How a small β-sheet binder meets a YncE family protein

The target is a YncE family protein from Streptomyces, shown here as a sequence that may be only one domain of it. The binder is a 73-residue minibinder. Every structure and every outcome below is a computer model's prediction, and none has been tested in the laboratory.

Target sequence: MHLTSTGKLLAGEVRMEPDPVSRLGRHAPGRLTVFSAGTRRQLGELEVGLCPLTITSSPDGRIAYVSCVASSTVDIVDLQTLRGLARLDIAKLGEPGAHGLAYIPRPA

Starting binder sequence: RRYEVVQGFDLAREADGTRTFLFLLRDASNPANPDHMLVRATIRGDDVELEIVAAKENAPESFTDAEVEAAKQ

Here is the predicted structure of the unmutated complex.
């Protein structure tokens, strides 16, 4: 659970569904639920990626970043509208692994 | 490999609705010497472009504040 600077509580729910092959089941799309910290009322909810393990927010408390580790995605959420802005597929990023420290300038 | 967002920066919102973010990502599979990335995301409607701005492999420390500020340019 993550508290924003704007008084919102963000809760990520890992969802599992039955799987005919695995007794442990399989990941289903997770859920982000948003509460007012002051009133404790639910303000809304939305579907996110698989296994939303880590939630952070922008310093102004307007944007949430939900790291969904089982799908290797990040959901960017507008906390005013409670809508997803984008889902980043970070599995498609190149491997940083085999080379040493690198600093890559922004392309012109 | 399991990258997570350590910090996100909302850099820009253009008049046409284009948004730019910078993300500090960490893969702590080896917690003593994680991998780190700075990634810029440019969002245009349903289209997302990702650019690796900087990377540190097997490093106990992340990017300095100066390195993060340089990446915002």
């Amino acid at each position: 659970m993550h508290l924003t600077s704007t008084g919102k509580l963000l809760a990520g729910e890992v969802r599992m569904e039955p799987d005919p092959v695995s007794r442990l089941g399989r990941h289903a799309p997770g859920r982000l639920t948003v509460f007012s910290a002051g009133t404790r009322r639910q303000l809304g909810e939305l579907e996110v990626g698989l296994c939303p393990l880590t939630i952070t927010s922008s310093p102004d408390g307007r944007i949430a970043y939900v790291s969904c580790v089982a799908s290797s995605t990040v959901d960017i959420v507008d906390l005013q509208t409670l809508r997803g802005l984008a889902r980043l597929d970070i599995a498609k990023l190149g491997e940083p692994g085999a080379h040493g420290l690198a600093y890559i300038p922004r392309p012109a | 490999r399991r990258y997570e967002v350590v910090q996100g920066f909302d850099l820009a919102r253009e008049a046409d609705g284009t948004r730019t973010f910078l993300f500090l990502l960490r893969d702590a599979s080896n917690p003593a010497n994680p991998d780190h990335m700075l990634v810029r995301a440019t969002i245009r409607g349903d289209d997302v472009e990702l650019e690796i701005v900087a990377a540190k492999e097997n490093a106990p420390e992340s990017f300095t504040d100066a390195e993060v500020e340089a990446a915002k340019q």

In the starting design, four binder strands lie against the target. Binder Val5, Phe21 and Phe23 cover a greasy patch that includes target Tyr65, Val74 and Ile76. Further along, binder Met37, Val39, Ala41, Val48, Leu50 and Ile52 pack around target Leu88 and Leu93. At one edge, binder Glu4 hydrogen-bonds to target Thr54, while the backbone of Val5 does the same with target Ser67. Beyond Leu93, the target continues into a loop running from Gly94 to Pro105, which the end of the binder's fourth strand approaches.

Each candidate changes two residues of the reference, the best design so far. A candidate that ranks higher becomes the new reference; otherwise the reference stays as it was.

1. Can a larger ring and a smaller polar group improve two lightly used positions? Leu25→Phe is on strand 2, where the leucine only grazes target Ile90 and Leu93. Glu57→Thr is at the end of strand 4, where the glutamate brushes target Gly97 and Ala98.

Result: the candidate is predicted to strengthen binding, and both mutations carry forward. Phe25 now packs on target Val74 and Ile90, and Thr57 hydrogen-bonds to the backbone of target Gly100. Binder Arg1 also settles against target Gly94. The gain probably reflects added contact, but the pair cannot be separated.

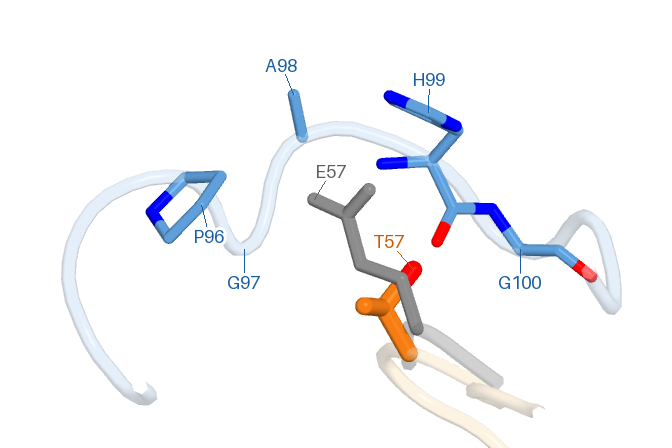
Glu57→Thr beside target residues Pro96 to Gly100, with the old side chain gray, the new one orange and the target blue. In every panel, a dashed line is a polar contact in that particular model; the text goes by what most predictions agree on, which may be fewer bonds.

2. What if a buried position turns polar while a neighbor of the loop turns aromatic? Val5→Ser is on strand 1, where the valine packs on target Tyr65 and Val74 and its backbone bonds to Ser67. Ala54→Phe is on strand 4, where the alanine lightly touches target Ala102, Tyr103 and Ile104.

Result: predicted affinity falls sharply, and the reference stays. Ser5 keeps the backbone hydrogen bond but loses the packing on Tyr65 and Val74, while Phe54 gains contact with Tyr103. Serine is small and polar, so it probably serves this greasy patch poorly, though Phe54 may share the blame.

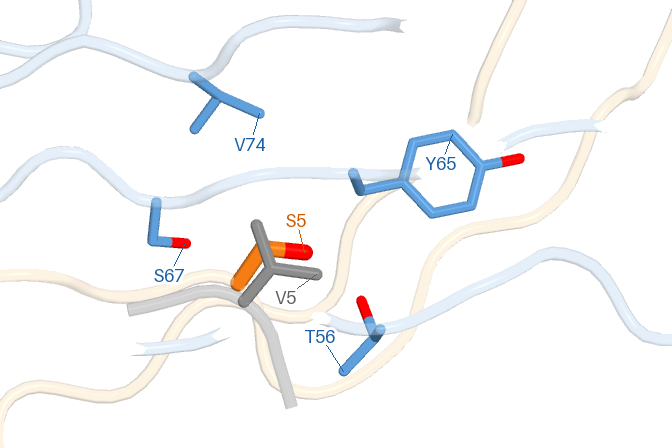
Val5→Ser near target Thr56, Tyr65, Ser67 and Val74.

3. Does the sheet need an aromatic ring at position 21, and does position 57 tolerate a longer polar chain? Phe21→Leu is on strand 2, where the phenylalanine packs on target Tyr65 and Ile76. Thr57→Gln replaces the threonine that hydrogen-bonds to the backbone of target Gly100.

Result: this is expected to be a much weaker binder, so neither mutation is kept. Leu21 makes only slight contact with Tyr65 and Ile76, and Gln57 finds no steady partner. Binder Arg1 and Ala41 also lose their packing on Gly94 and Leu88. Leucine's smaller, non-aromatic side chain may cover the patch less well, but the two changes came together.

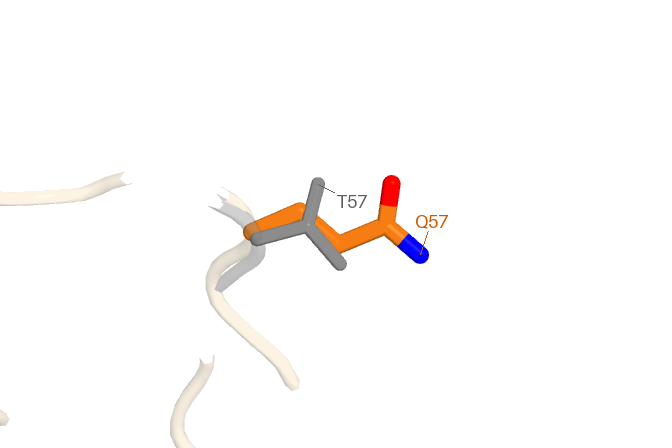
Thr57→Gln, with the old binder laid onto the new pose and no target residue close enough to be drawn.

4. Can a polar side chain replace a ring in the middle of the sheet? Phe23→Gln is on strand 2, where the phenylalanine packs on target Tyr65, Ile76 and Leu88. Asp10→Leu is on strand 1, where the aspartate skims target Ile63 and Tyr65.

Result: the candidate ranks far lower, and the reference is unchanged. The model does not settle on a reliable placement for this binder, so no new contacts can be described. Glutamine's polarity is a plausible problem in such greasy surroundings, but Asp10→Leu cannot be ruled out as a contributor.

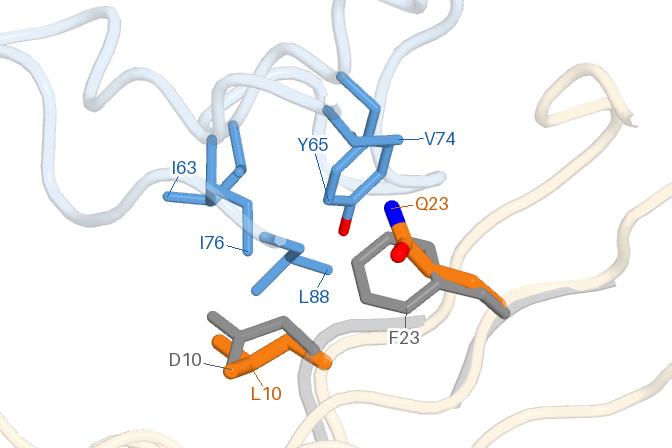
Phe23→Gln and Asp10→Leu laid onto the earlier design's pose, near target Ile63, Tyr65, Val74, Ile76 and Leu88.

5. Can small hydroxyl side chains serve the first strand? Glu4→Ser removes a glutamate that hydrogen-bonds to target Thr54 and packs on Thr54, Ser67 and Val69. Val5→Thr alters the residue that packs on target Tyr65 and Val74.

Result: predicted affinity decreases, and both original residues stay. Ser4 touches only Thr54. Thr5 keeps the backbone bond to Ser67 and adds another hydrogen bond to that residue, but no longer packs on Val74. The extra bond evidently does not make up for what the pair loses; threonine's greater polarity is one possible reason.

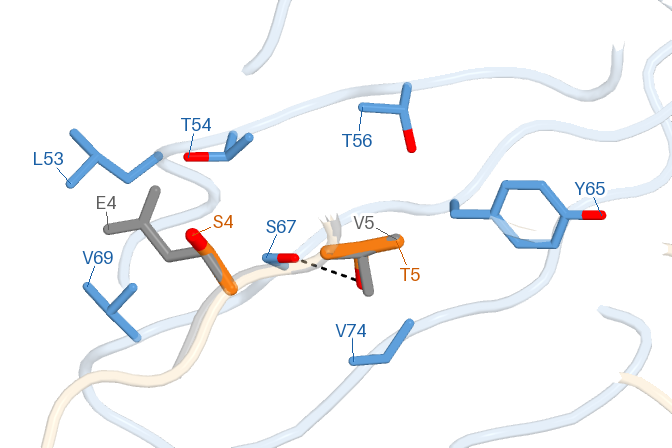
Val5→Thr and Glu4→Ser near target Leu53, Thr54, Thr56, Tyr65, Ser67, Val69 and Val74.

6. Would a bigger ring near the start of the binder and a positive charge on strand 4 suit the target's loop? Tyr3→Trp changes a loop residue packed on target Gly94. Ile52→Arg changes a strand residue packed on target Leu93.

Result: the candidate ranks higher and becomes the reference. Trp3 packs on target Ile90 and Pro96. The Arg52 side chain hydrogen-bonds to the backbone of Leu93, Gly94 and Glu95 while still packing on Leu93 and now on Pro96. Binder Arg1 forms a salt bridge with Glu95, although Glu4 loses its packing on Val69. Arginine's long, polar-tipped chain plausibly explains part of the gain, alongside the larger tryptophan.

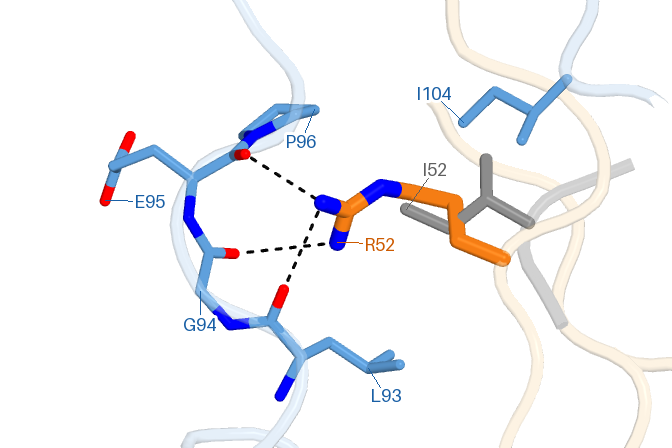
Ile52→Arg beside target Leu93, Gly94, Glu95, Pro96 and Ile104.

7. Can greasy side chains be reshaped at two places at once? Arg2→Ile is in the opening loop, where the arginine lightly meets target Leu53 and Val69. Leu50→Met is on strand 4, where the leucine packs on target Leu88, Ile90 and Leu93.

Result: the candidate is predicted to weaken binding, and the reference holds. Ile2 packs on Val69, while Met50 keeps Leu88 and Leu93, gives up Ile90 and picks up Asp89. Binder Thr57 loses its packing on Pro96 and its bond to the backbone of His99. The contacts do not show which mutation does the harm.

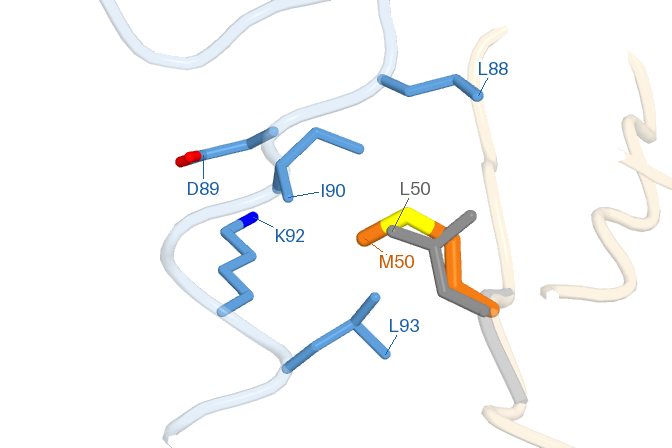
Leu50→Met near target Leu88, Asp89, Ile90, Lys92 and Leu93.

8. Is the arginine on strand 4 replaceable by a greasy residue? Arg52→Leu removes the side chain that hydrogen-bonds to the backbone of target Leu93, Gly94 and Glu95. Ala54→Ser changes a residue that lightly touches target Ala102, Tyr103 and Ile104.

Result: predicted affinity falls, and Arg52 remains. Leu52 turns to Ile104 instead, Ser54 only brushes Leu101, and binder Thr57 loses its packing on Pro96. Leucine cannot form side-chain hydrogen bonds, which probably accounts for at least some of the loss.

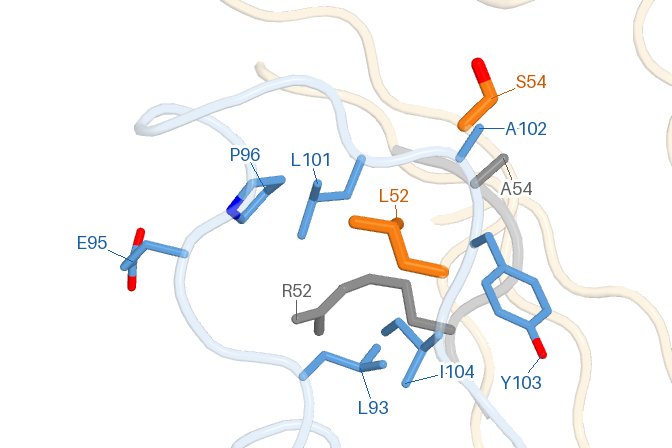
Arg52→Leu and Ala54→Ser near target Leu93, Glu95, Pro96, Leu101, Ala102, Tyr103 and Ile104.

9. Is there room for more greasy bulk within the sheet? Val5→Leu enlarges the strand 1 residue on target Tyr65 and Val74. Ala41→Leu enlarges the strand 3 residue packed on target Leu88.

Result: this is expected to be a weaker binder, and neither mutation is adopted. The whole pose shifts. Leu5 still packs on Tyr65 and Val74 but loses the backbone bond to Ser67, while Leu41 makes only light contacts. Binder Arg1 loses its salt bridge with Glu95, Trp3 its packing on Pro96 and Glu4 its bond to Thr54. The added size may force the binder to move, though either leucine could be responsible.

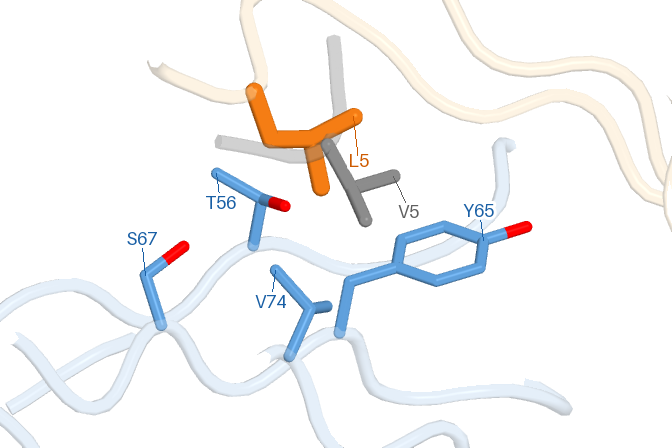
Val5→Leu near target Thr56, Tyr65, Ser67 and Val74.

10. Could a smaller greasy residue work at position 23? Phe23→Leu is on strand 2, where the phenylalanine packs on target Tyr65, Ile76 and Leu88. Val68→Ile is on the binder's helix, away from any steady target contact.

Result: predicted affinity rises, and both mutations join the reference. Leu23 packs only on Tyr65, while neighboring binder Phe21 gains contact with Ile63. Ile68 still has no steady contact with the target. Fewer direct contacts at position 23 do not explain the improvement, and the effect of the helix mutation cannot be separated.

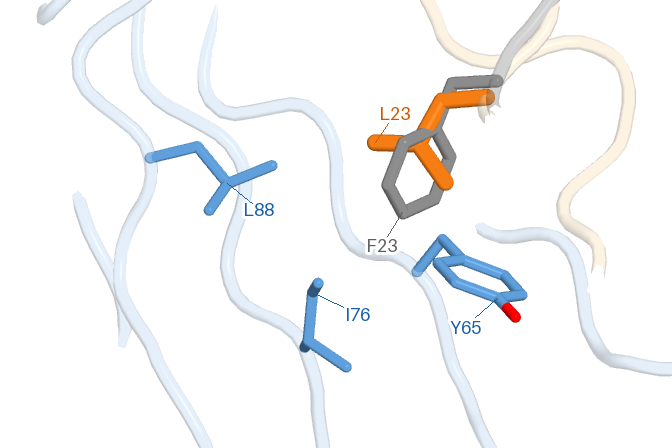
Phe23→Leu near target Tyr65, Ile76 and Leu88.

11. Does the first strand need its negative charge? Glu4→Thr replaces the residue that hydrogen-bonds to target Thr54 and packs on Thr54 and Ser67. Asn58→Val is in a loop, where the asparagine grazes target His99.

Result: predicted affinity is essentially unchanged, so the reference remains. Thr4 keeps the packing on Thr54 and Ser67 without the hydrogen bond, and Val58 has no steady contact. The backbone bond between binder Ala54 and target Tyr103 also disappears. Retained packing at position 4 may help offset these losses.

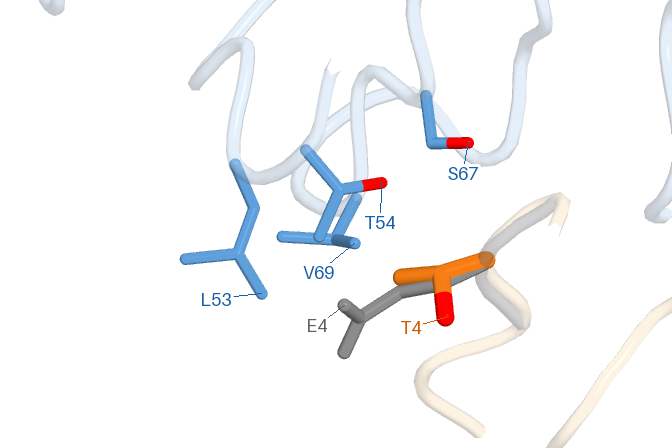
Glu4→Thr near target Leu53, Thr54, Ser67 and Val69.

12. Can a large ring sit at position 54 once the surroundings have changed? Ala54→Tyr replaces an alanine whose backbone hydrogen-bonds with that of target Tyr103. Glu51→Gln, also on strand 4, removes a charge that skims target Leu93 and Pro105.

Result: the candidate ranks about level with the reference, which stays. Tyr54 packs on Ile104 but loses the backbone bond, and Gln51 lightly touches Arg106. New packing may balance the lost bond.

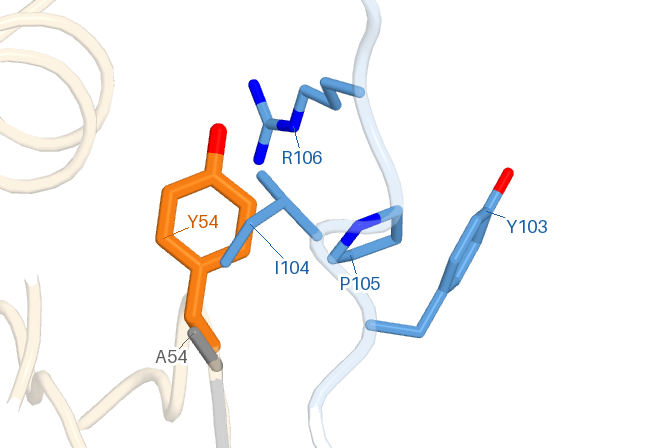
Ala54→Tyr near target Tyr103, Ile104, Pro105 and Arg106.

13. Can histidine stand in for the arginine at the binder's start? Arg1→His replaces the partner in a salt bridge with target Glu95. Val6→Gln is on strand 1, where the valine brushes target Thr56.

Result: no clear change in predicted affinity appears, and the reference is kept. His1 hydrogen-bonds to and packs on Glu95, while Gln6 still only brushes Thr56. The backbone bond between binder Ala54 and target Tyr103 is lost. Histidine's polar ring apparently offers a workable alternative beside the acidic residue.

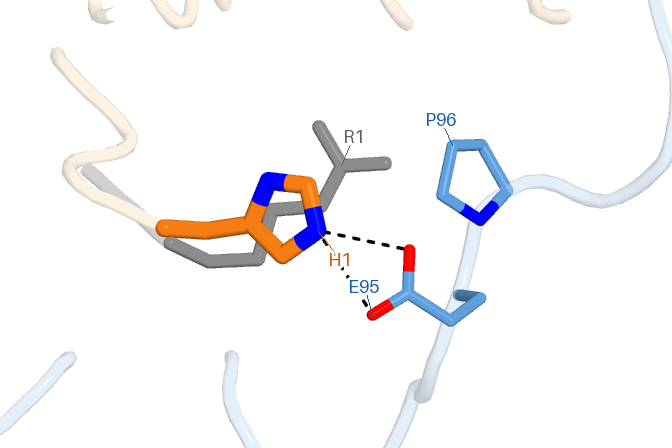
Arg1→His beside target Glu95 and Pro96.

14. What happens if position 4 loses its polar group entirely? Glu4→Ala removes the hydrogen bond to target Thr54 and trims the packing on Thr54 and Ser67. Lys56→Arg is on strand 4, where the lysine grazes target Leu101.

Result: the prediction is a near tie, and the reference stands. Ala4 still packs on Thr54, and Arg56 packs on Tyr103, though the backbone bond from Ala54 to Tyr103 goes. The Glu4 hydrogen bond seems to contribute little, unless Arg56 hides its loss.

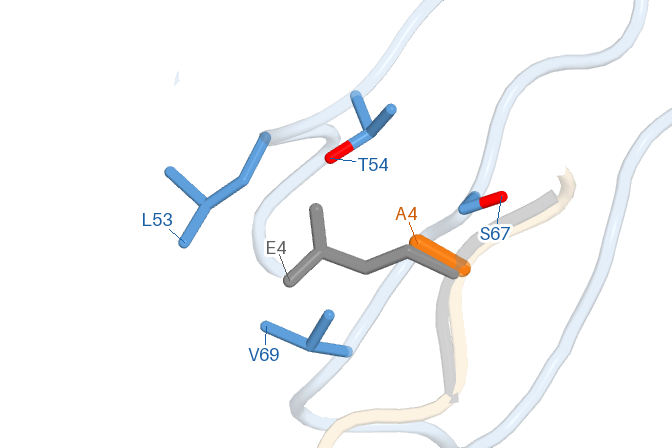
Glu4→Ala near target Leu53, Thr54, Ser67 and Val69.

15. Is any positive charge enough at position 1? Arg1→Lys preserves the charge facing target Glu95. Phe9→Met is on strand 1, where the phenylalanine only lightly meets target Tyr65.

Result: predicted affinity holds steady, with no change of reference. Lys1 barely reaches Glu95, Met9 touches Tyr65 as lightly as before, and the Ala54 backbone bond to Tyr103 is absent. The original salt bridge therefore does not look decisive in the model.

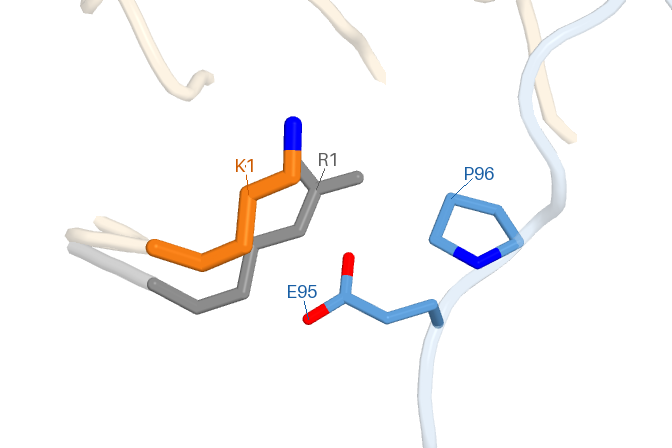
Arg1→Lys beside target Glu95 and Pro96.

16. Are the ring at position 25 and the threonine at position 57 essential? Phe25→Leu changes a residue packed on target Val74 and Ile90. Thr57→Arg replaces one that packs on Pro96 and His99 and hydrogen-bonds with His99 and Gly100.

Result: the candidate is predicted to bind about as well as the reference, which is retained. Leu25 still packs on Ile90, and Arg57 on Pro96, but the threonine's hydrogen bonds vanish, as does Ala54's with Tyr103. Binder Leu23 gains packing on Leu88, which may partly compensate.

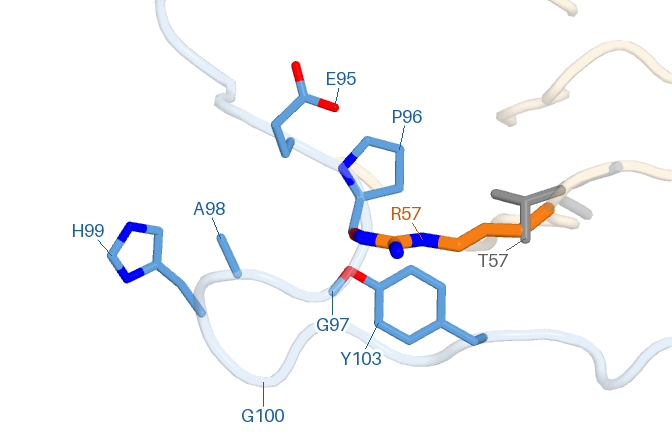
Thr57→Arg near target Glu95, Pro96, Gly97, Ala98, His99, Gly100 and Tyr103.

17. Can tyrosine serve at both ends of the contact with the loop? Trp3→Tyr changes the ring packed on target Ile90 and Pro96. Thr57→Tyr changes the residue that packs on Pro96 and His99 and hydrogen-bonds with His99 and Gly100.

Result: predicted affinity is again much the same, and the reference does not change. Tyr3 only skims Ser67 and Val69, and Tyr57 has no steady contact. Binder Arg1 loses its salt bridge with Glu95, while Arg52 loses its bond to Gly94 and its packing on Pro96. The contacts do not explain why so many losses cost so little.

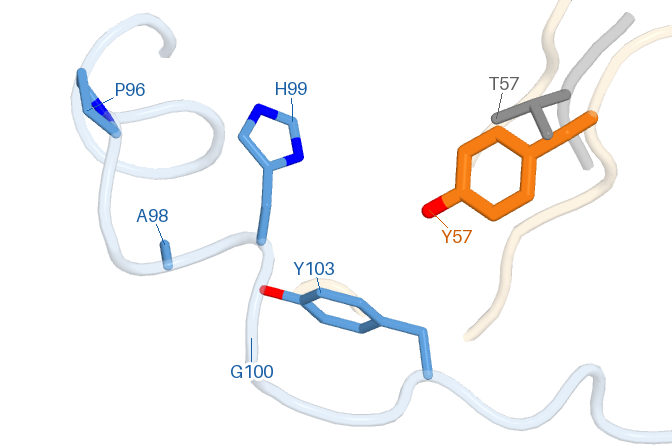
Thr57→Tyr near target Pro96, Ala98, His99, Gly100 and Tyr103.

The best design overall is therefore candidate 10. It carries Tyr3→Trp, Phe23→Leu, Leu25→Phe, Ile52→Arg, Glu57→Thr and Val68→Ile, and is predicted to be a far stronger binder than the starting design.

Final binder sequence: RRWEVVQGFDLAREADGTRTFLLLFRDASNPANPDHMLVRATIRGDDVELERVAAKTNAPESFTDAEIEAAKQ

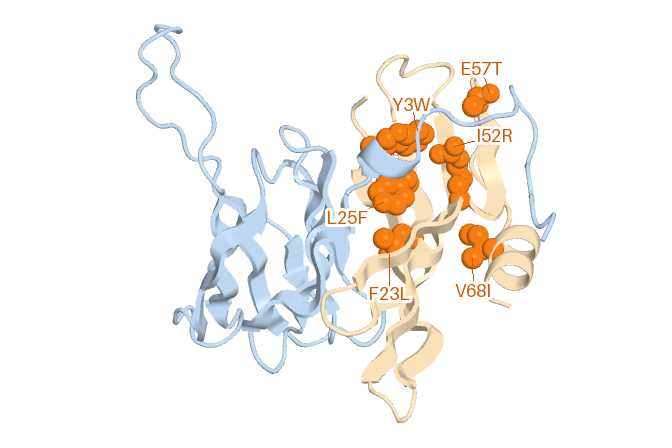
The whole final complex, with the target pale blue, the binder pale orange and the side chains that differ from the start shown as orange spheres.

What this target wants from a binder

The predictions favor a greasy sheet over target Tyr65, Val74, Ile76, Leu88 and Leu93. Binder position 5 gives the most consistent lesson: valine outranks serine, threonine and leucine, each tried with a partner mutation. A compact, greasy residue is favored there, and both added polarity and added bulk are best avoided. Phenylalanine is favored at position 21, although its one replacement came with another change. Position 23 accepts leucine, while the glutamine variant fares badly. Keeping Leu50 and Ala41 is the cautious choice, since their replacements appear only in weaker pairs.

Where the target turns into its loop, arginine at position 52 is the best-supported choice. Gaining it accompanies a rise and losing it a fall, and its side chain can bond to the backbone of Leu93, Gly94 and Glu95 while packing nearby.

Other positions look more forgiving. Position 1 tolerates arginine, lysine or histidine near Glu95, and position 4 accepts threonine or alanine in place of glutamate. Tryptophan at 3, phenylalanine at 25 and threonine at 57 all arrived in improved pairs, yet later replacements cost little, so their contacts should not be treated as essential. The predictions favor protecting the greasy center and Arg52 first, then using these edge positions for variation.